The target is a DUF1878 domain-containing protein from Bacillaceae, or possibly one domain of it, and the binder is a nanobody. Nothing here has been tested at the bench: the structures and all effects on binding are a model's predictions.

Target sequence: MDSIEKRLETLEYYQTLFFQMIDKNAGPFFHLVIKNGLTKEEIEGIHAICQELQSQYEDQKAQGLVIYTDLLTQFAGQLHPKLNVDETVQALLKQSLYRELMEEFSKIIHA

Starting nanobody: DVQLVESGGGLVQPGGSLRLSCAASESTLSLFNMAWYRQGPGEQRELVAVIQADGSTFYADSVKGRFTISRDNAKNMVYLLMSNLRPEDTAVYYCNRDNKGPWGQGTQVTVSS

The two are predicted to dock like this:
């Protein structure tokens, strides 16, 4: 029987092979989080942050606000510390996740 | 596991300035986004400023134009230069990476006449 450690080593090696085979353009957010070694819980945390900020965005938009710099600042402060804000926003956009919110963030970053 | 130690707080008059320091125990600080938070009496901890690994910055609206976050990667330090201080800036200031524990002791800033 192979040890747990040997099985994990083999699976980690297979992961690197699969990562080389994957088209980055098909799943750029997934590629980003895997490249940086984020856990399931850490990835779910990013989604939770985005979902909360999207809810706030929708409320603010409904109230007629057009400036969302505070939301971007909150995103930057809560985002996993290994991840770059602009790179993450672009990855989410290209994967069509939280599109309206990330479009607003991209406008602020690239203004 | 990174240890973060805040310092530089004190008592200042309104309109005064202070520079807070955050010392990290690891030489890899340059690879991470870093942030300052604060918690006033009876208030929830709130984000003040963020500095990314590439040096770009984000500020809460309440401090924009008055506070400057910076880093010195050679010394593994993050700073918060606070200018034109107001009584509402009175709080314990903390540095952290992503609003998650563990939190340090923080450094007290008190702005009063």
């Amino acid at each position: 029987m192979d040890s747990i450690e040997k099985r994990l080593e083999t699976l980690e090696y297979y992961q690197t092979l699969f990562f080389q085979m994957i088209d980055k353009n098909a799943g750029p957010f997934f590629h980003l989080v895997i490249k940086n070694g984020l856990t399931k819980e850490e990835i779910e945390g990013i989604h939770a942050i985005c979902q909360e900020l999207q809810s706030q965005y929708e409320d603010q938009k409904a109230q007629g606000l057009v400036i969302y710099t505070d939301l971007l600042t909150q995103f930057a402060g809560q985002l996993h510390p290994k991840l770059n804000v602009d790179e993450t926003v672009q990855a989410l956009l290209k994967q069509s996740l939280y599109r309206e919110l990330m479009e607003e963030f991209s406008k602020i970053i690239h203004a | 596991d990174v240890q973060l130690v805040e310092s530089g707080g004190g008592l200042v008059q309104p309109g005064g300035s202070l520079r807070l320091s955050c010392a990290a125990s690891e030489s890899t600080l340059s690879l991470f986004n870093m942030a300052w938070y604060r918690q006033g009496p009876g208030e929830q901890r709130e984000l003040v400023a963020v500095i990314q690994a590439d040096g770009s910055t984000f500020y809460a609206d309440s401090v924009k134009g008055r506070f400057t976050i910076s880093r010195d990667n050679a010394k593994n330090m993050v700073y918060l230069l606070m200018s034109n201080l107001r009584p509402e800036d009175t709080a314990v200031y903390y540095c952290n990476r992503d609003n998650k524990g563990p939190w340090g002791q923080g450094t007290q800033v008190t702005v009063s006449s």

Residues are numbered sequentially along each chain, not by an antibody scheme. The starting design sits across a target helix and the loop after it. Its framework Leu47 and CDR2 residues Val50 and Phe58 cover the helix from Leu72 to Gly77, while Phe32 and Asn33 of CDR1 and Arg97 and Asp98 of CDR3 gather around the loop's Pro81. Mutations are always in the binder, and each mutant is compared with the current lead, initially this design.

What does Q52R do in CDR2? Predicted binding is much weaker. Gln52 lies against the target's Val85 and hydrogen-bonds to its backbone. The longer, charged arginine may not fit these surroundings, though the mutant has no reliable pose to inspect.

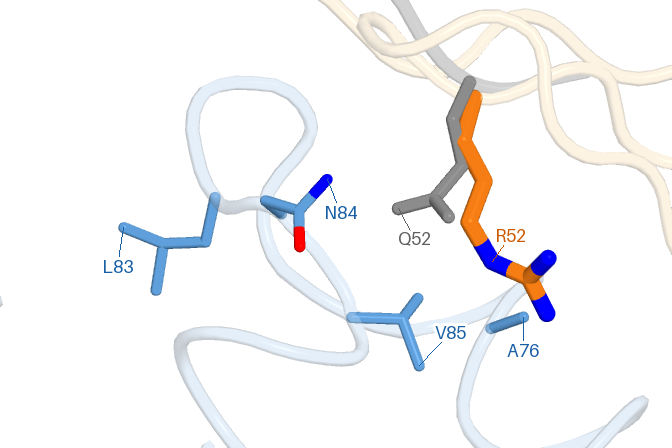
Q52R overlaid on the lead's pose near target Ala76, Leu83 and Val85, with the old side chain gray, the new one orange and target residues blue. These views use one predicted model apiece and draw its polar contacts as dashes; a bond that most other predictions lack is treated as absent in the text.

How about F32Y+D98E, in CDR1 and CDR3? The pair is predicted to weaken binding. Both original residues rest on the target's Pro81, and Phe32 also meets Lys82. An added hydroxyl or a longer acid might disturb that packing, but the placement is uncertain and neither can be singled out.

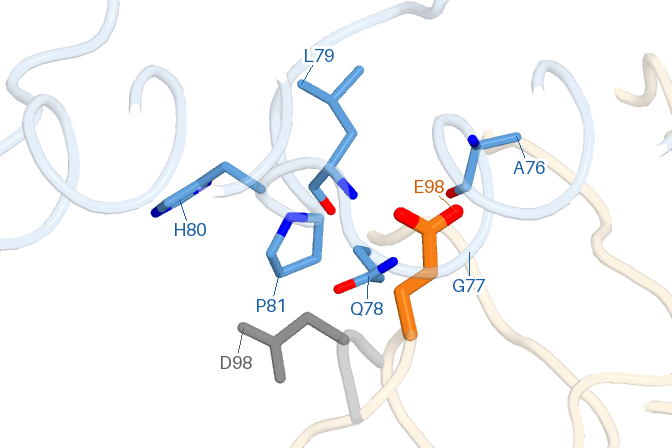
D98E beside target residues Gly77 to Pro81.

What happens with N33H? This mutant is predicted to bind more weakly, with no dependable pose. The binder's Asn33 packs on target Pro81 and hydrogen-bonds to the backbone of Pro81 and Leu83. A ring may be awkward here with the neighbouring residues unchanged.

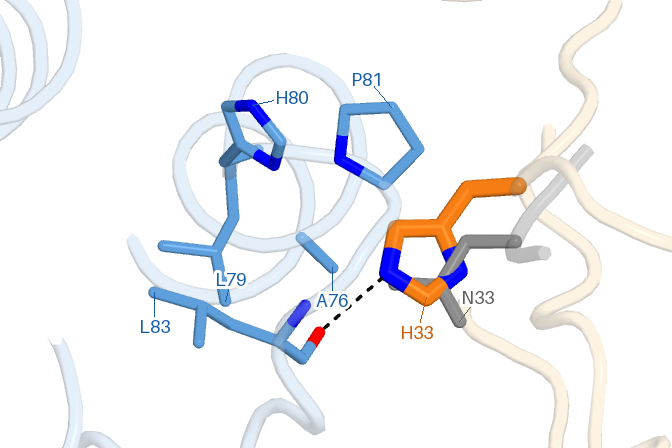
N33H near target Leu79, Pro81 and Leu83.

Does F58M matter in CDR2? It is predicted to weaken binding greatly, and the pose becomes unreliable. Phe58 covers the target's Leu72, Thr73, Ala76 and Val85. Methionine is also hydrophobic, so the patch probably needs the shape of a broad, rigid ring.

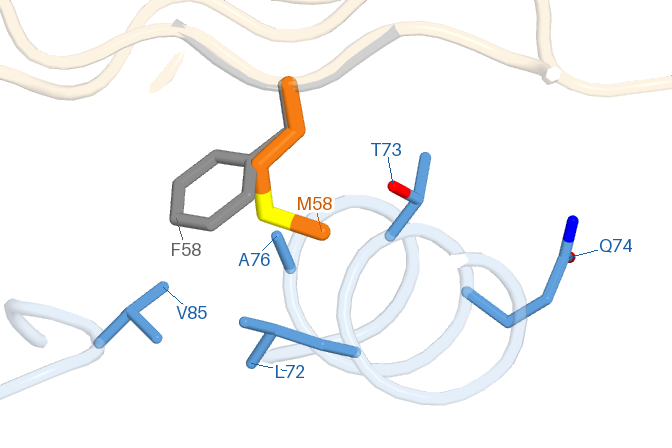
F58M overlaid on the lead's pose near target Leu72, Thr73, Ala76 and Val85.

What comes of Q52K+Y59F+D98E? Predicted binding is far weaker, with no settled placement. The binder's Tyr59 bonds to target Thr73 through its backbone, which phenylalanine could also do. Suspicion falls more on replacing Gln52 beside Val85, or lengthening Asp98 beside Pro81, but neither is isolated.

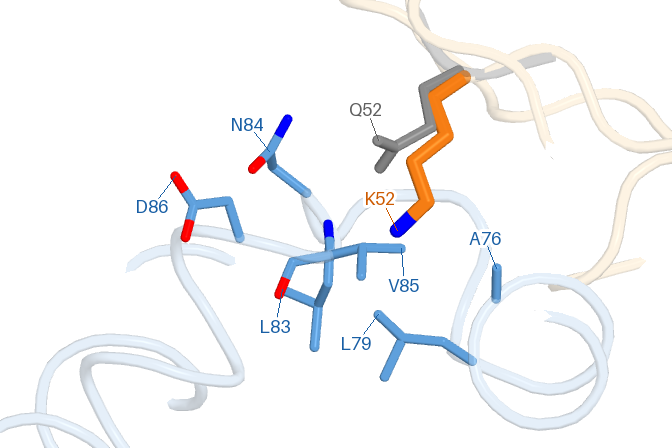
Q52K overlaid on the lead's pose near target Leu83, Asn84 and Val85.

And V50T, in CDR2? The mutant is predicted to bind much more weakly and has no trustworthy pose. Val50 sits against the target's Ala76. Threonine has nearly the same shape but trades a methyl for a hydroxyl, which is probably costly to bury there.

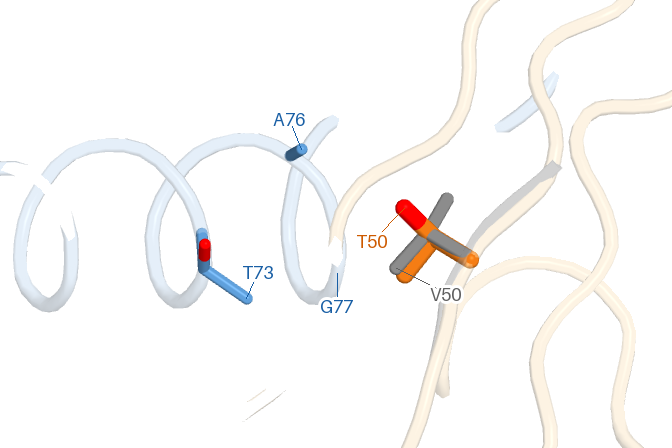
V50T overlaid on the lead's pose near target Thr73, Ala76 and Gly77.

How does F32I+N33H+Y59V compare? Predicted binding is about the same, so the lead stays. Ile32 keeps the target's Pro81 but loses Lys82, and Val59 only brushes Thr73. His33 retains the Pro81 contacts and bonds to the backbone of Leu79 instead of Leu83. Histidine is tolerated in this company, perhaps because the smaller residue at 32 gives it room.

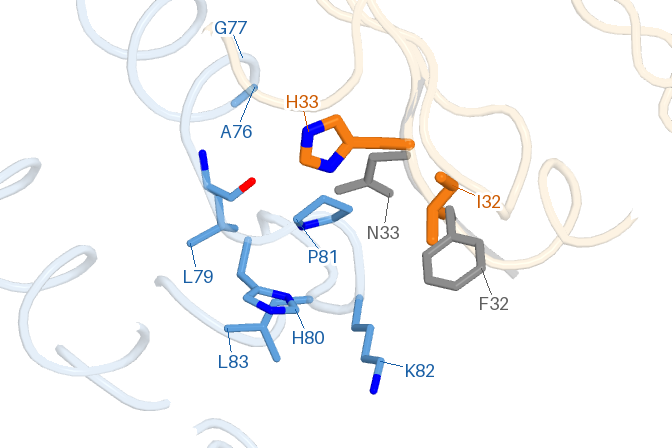
N33H and F32I near target Leu79, Pro81, Lys82 and Leu83.

What does D98G do in CDR3? It is predicted to strengthen binding, and this mutant becomes the current lead. Asp98 packed on the target's Pro81, whereas glycine only grazes Gly77, Leu79 and Pro81. With no firm contact added, the benefit may come from removing an acid that had no charged partner.

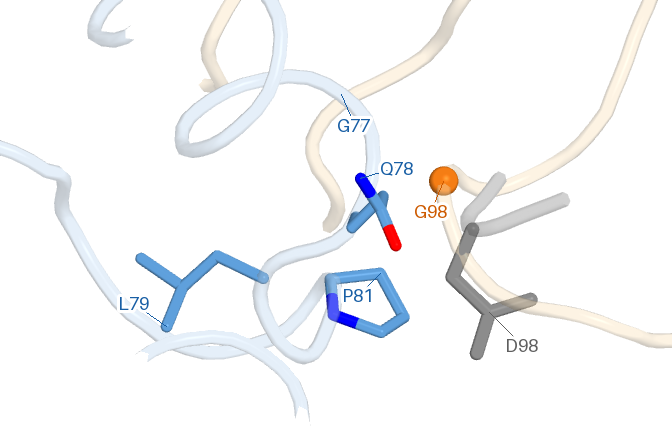
D98G near target Gly77, Leu79 and Pro81.

What is the effect of V50T with Gly98 in place? Predicted binding is again much weaker, and the pose doubtful. The binder's Val50 still rests on target Ala76, reinforcing the inference that this spot prefers a nonpolar side chain.

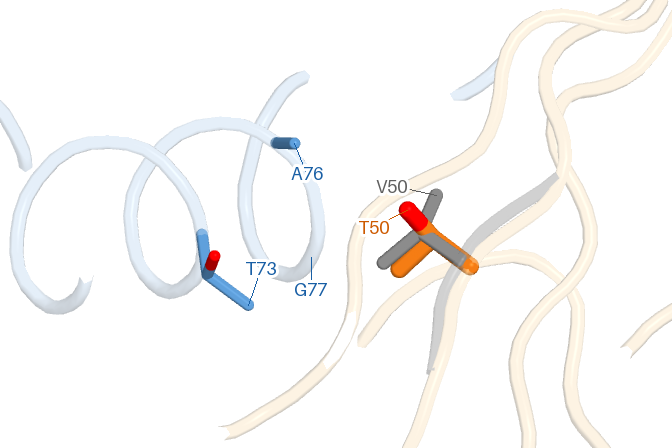
V50T overlaid on the Gly98 lead's pose near target Thr73, Ala76 and Gly77.

What about F32L+D54H, in CDR1 and CDR2? Predicted binding is stronger, and both are carried forward. Leu32 gives up steady contact with the target, while His54 packs on target Asn84 in place of a hydrogen bond. The binder's Asn33 trades its bonds to Pro81 and Leu83 for bonds to the backbone of Ala76 and Leu79. Its Val50 gains Thr73, and its Tyr37 loses a bond to Gly77. This reseating may explain the gain, which cannot be assigned to either mutation.

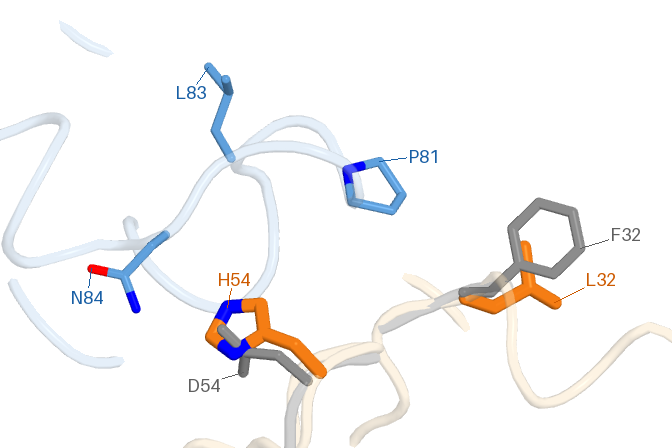
D54H and F32L near target Pro81, Leu83 and Asn84, with the old binder overlaid on the new pose.

How does Q52F+S56D+F58Y fare in CDR2? It is predicted to weaken binding sharply, leaving no credible pose. Gln52 now bonds to the backbone of target Ala76, which a phenylalanine side chain cannot do. Tyr58 brings a hydroxyl to a largely nonpolar patch, and Asp56 puts a charge where serine skimmed Asn84. Any of these could contribute.

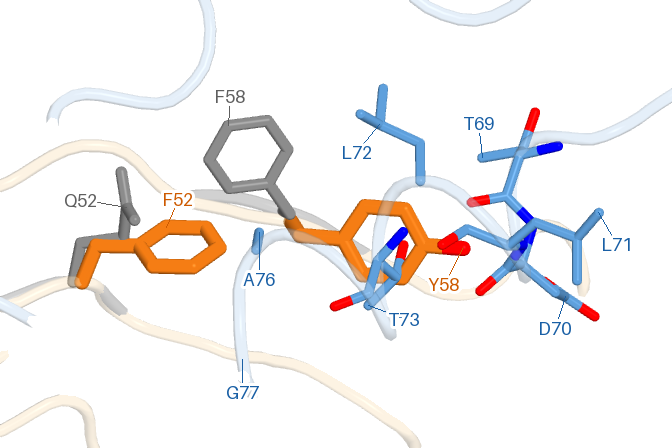
F58Y and Q52F overlaid on the lead's pose near target Leu72, Thr73 and Ala76.

What follows from N33T+F58A+G98D? The mutant is predicted to bind far more weakly, and cannot be placed with confidence. Thr33 may be too short for asparagine's bonds to target Ala76 and Leu79, Ala58 strips away the ring covering the helix, and Asp98 restores the acid. Their shares cannot be separated.

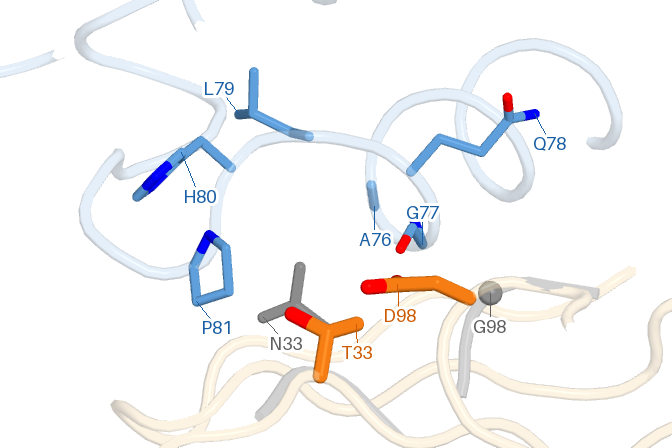
N33T and G98D overlaid on the lead's pose near target residues Ala76 to Pro81.

What does Q52R+H54D+G98F bring? Predicted binding is stronger, making this the current lead. Where glutamine bonded to target Ala76, Arg52 bonds to the backbone of Ala76, Leu79, His80 and Leu83 and packs on Ala76, Leu79 and Val85. Arginine's forked tip is well suited to a cluster of backbone carbonyls. Phe98 lies on Gly77 and Gln78, the restored Asp54 makes only faint contact with Asn84, and the binder's Asn33 and Val50 let go of Ala76.

No mutation here is isolated. Still, this design differs from the lone Q52R mutant only by Leu32 and Phe98, so one or both apparently let the arginine fit.

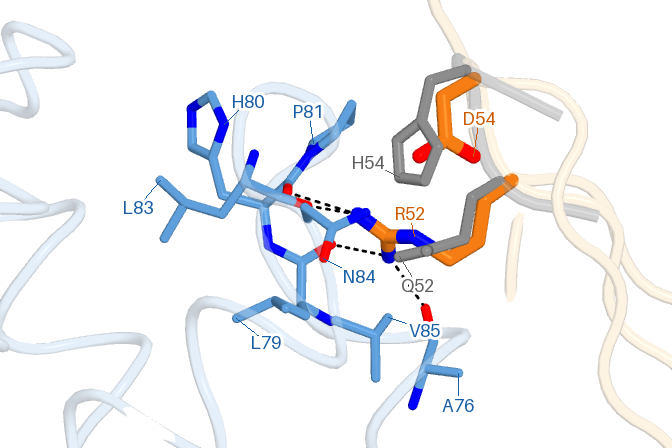
Q52R and H54D near target Ala76, Leu79, His80, Leu83 and Asn84.

Where does L31Y+R52N take the design? Predicted binding becomes much weaker, with no secure pose. Leu31 in CDR1 hardly meets the target's Pro81, so the likelier cause is the short Asn52 failing to span arginine's backbone partners, though the tyrosine may contribute.

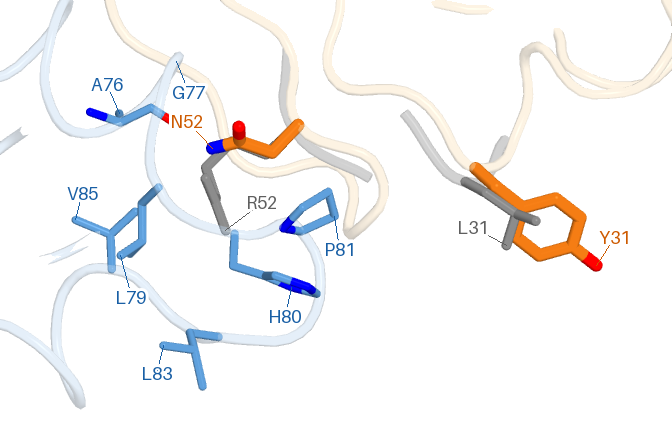
R52N and L31Y overlaid on the lead's pose near target Ala76, Leu79, Pro81 and Leu83.

And T28I+R52K? This pair is predicted to bind much more weakly, and its placement is unreliable. Thr28 in CDR1 has no lasting target contact, which points toward position 52. Lysine keeps the charge but lacks arginine's flat array of hydrogen-bond donors, suggesting that charge alone is insufficient.

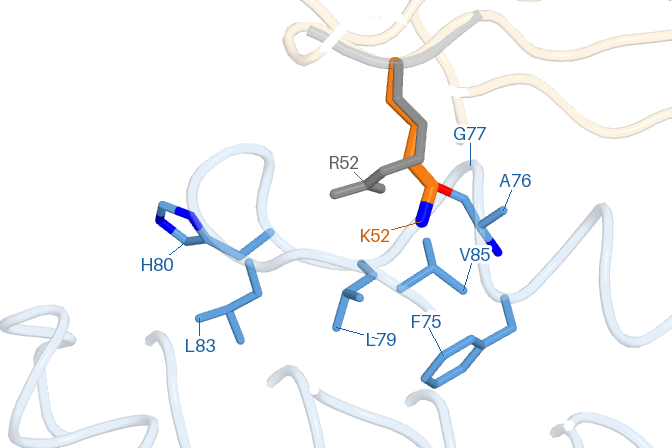
R52K overlaid on the lead's pose near target Ala76, Leu79, His80 and Leu83.

What happens with N33F+F58R? The mutations are predicted to weaken binding severely, and no convincing pose emerges. The side chain of Phe33 cannot replace asparagine's bonds to the backbone of target Gly77 and Leu79, while Arg58 puts a charge over Leu72 and Val85. Either could be responsible.

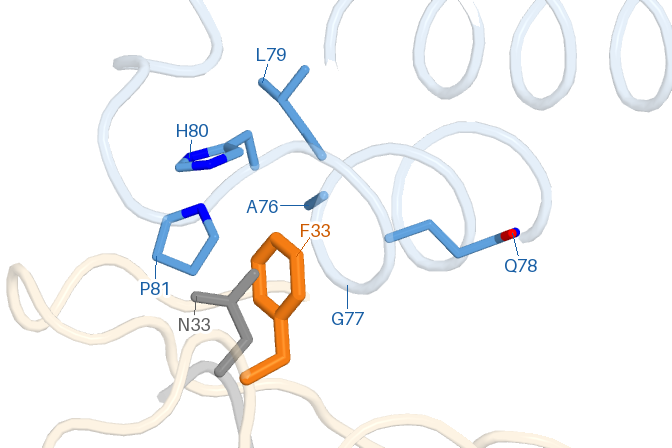
N33F overlaid on the lead's pose near target Gly77, Leu79 and Pro81.

How does L31F+F98V compare? Predicted binding is essentially unchanged, and the lead is kept. Phe31 only grazes target Pro81, as leucine did. Val98 packs on Gly77 and Gln78 like phenylalanine, and the binder's Asn99 gains a hydrogen bond to Gln78. Position 98 seems not to require a ring.

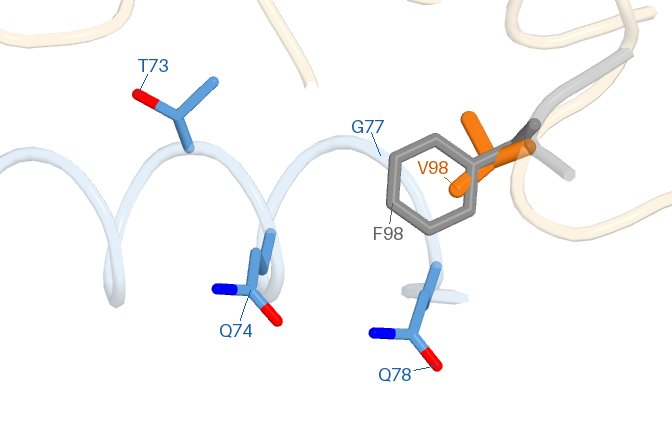
F98V near target Gly77 and Gln78.

What do we get from N33L+F58L? Predicted binding is far weaker, with an uncertain pose. Leu33 resembles asparagine in size but lacks its amide for bonding to target Gly77 and Leu79. Leu58 offers the helix less flat surface than phenylalanine. Both losses are plausible causes.

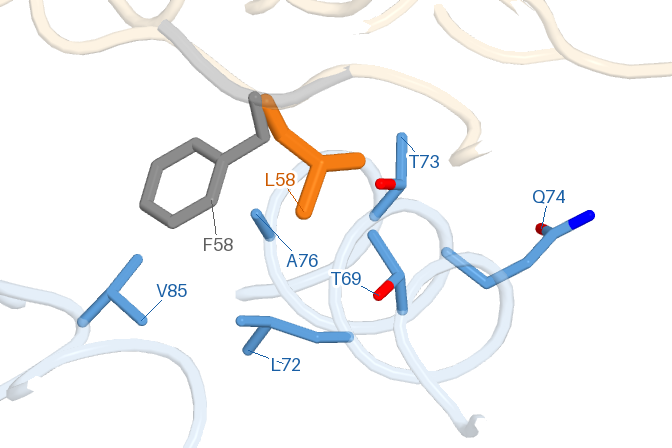
F58L overlaid on the lead's pose near target Leu72, Thr73, Ala76 and Val85.

The best design overall carries F32L+Q52R+D98F relative to the start. It is predicted to bind much more tightly than the starting nanobody, with a confidently modelled interface.

Its sequence: DVQLVESGGGLVQPGGSLRLSCAASESTLSLLNMAWYRQGPGEQRELVAVIRADGSTFYADSVKGRFTISRDNAKNMVYLLMSNLRPEDTAVYYCNRFNKGPWGQGTQVTVSS

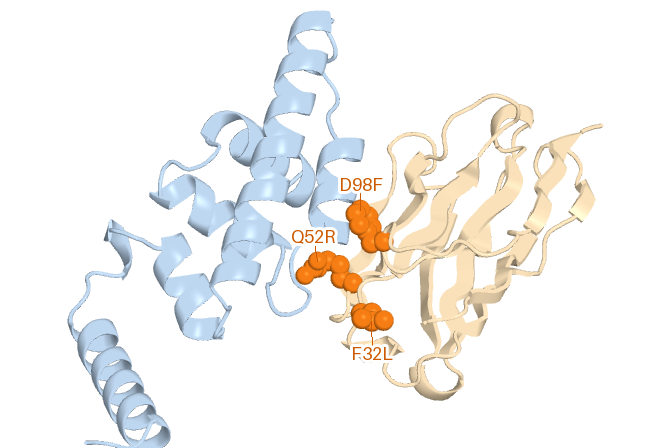
The final complex, with the target pale blue, the binder pale orange and side chains that differ from the start as orange spheres.

So what does this target want? The predictions favor nonpolar cover for its helix and hydrogen-bond donors for the backbone running into its loop. On the binder, that means Phe58 over Leu72, Thr73, Ala76 and Val85, with Val50 and Leu47 alongside, and an uncharged residue at 98, such as phenylalanine or valine against Gly77 and Gln78. Asn33 and Arg52 supply the donors, though arginine is favored only together with the changes at 32 and 98. The backbones of binder residues 59 and 61 add bonds to Thr73 and Asp70.

The predictions argue most directly against a hydroxyl at 50 or giving up the ring at 58. Less certainly, since other mutations came along, they discourage a nonpolar side chain at 33 and lysine or asparagine in place of Arg52. They also favor leaving the acid off position 98.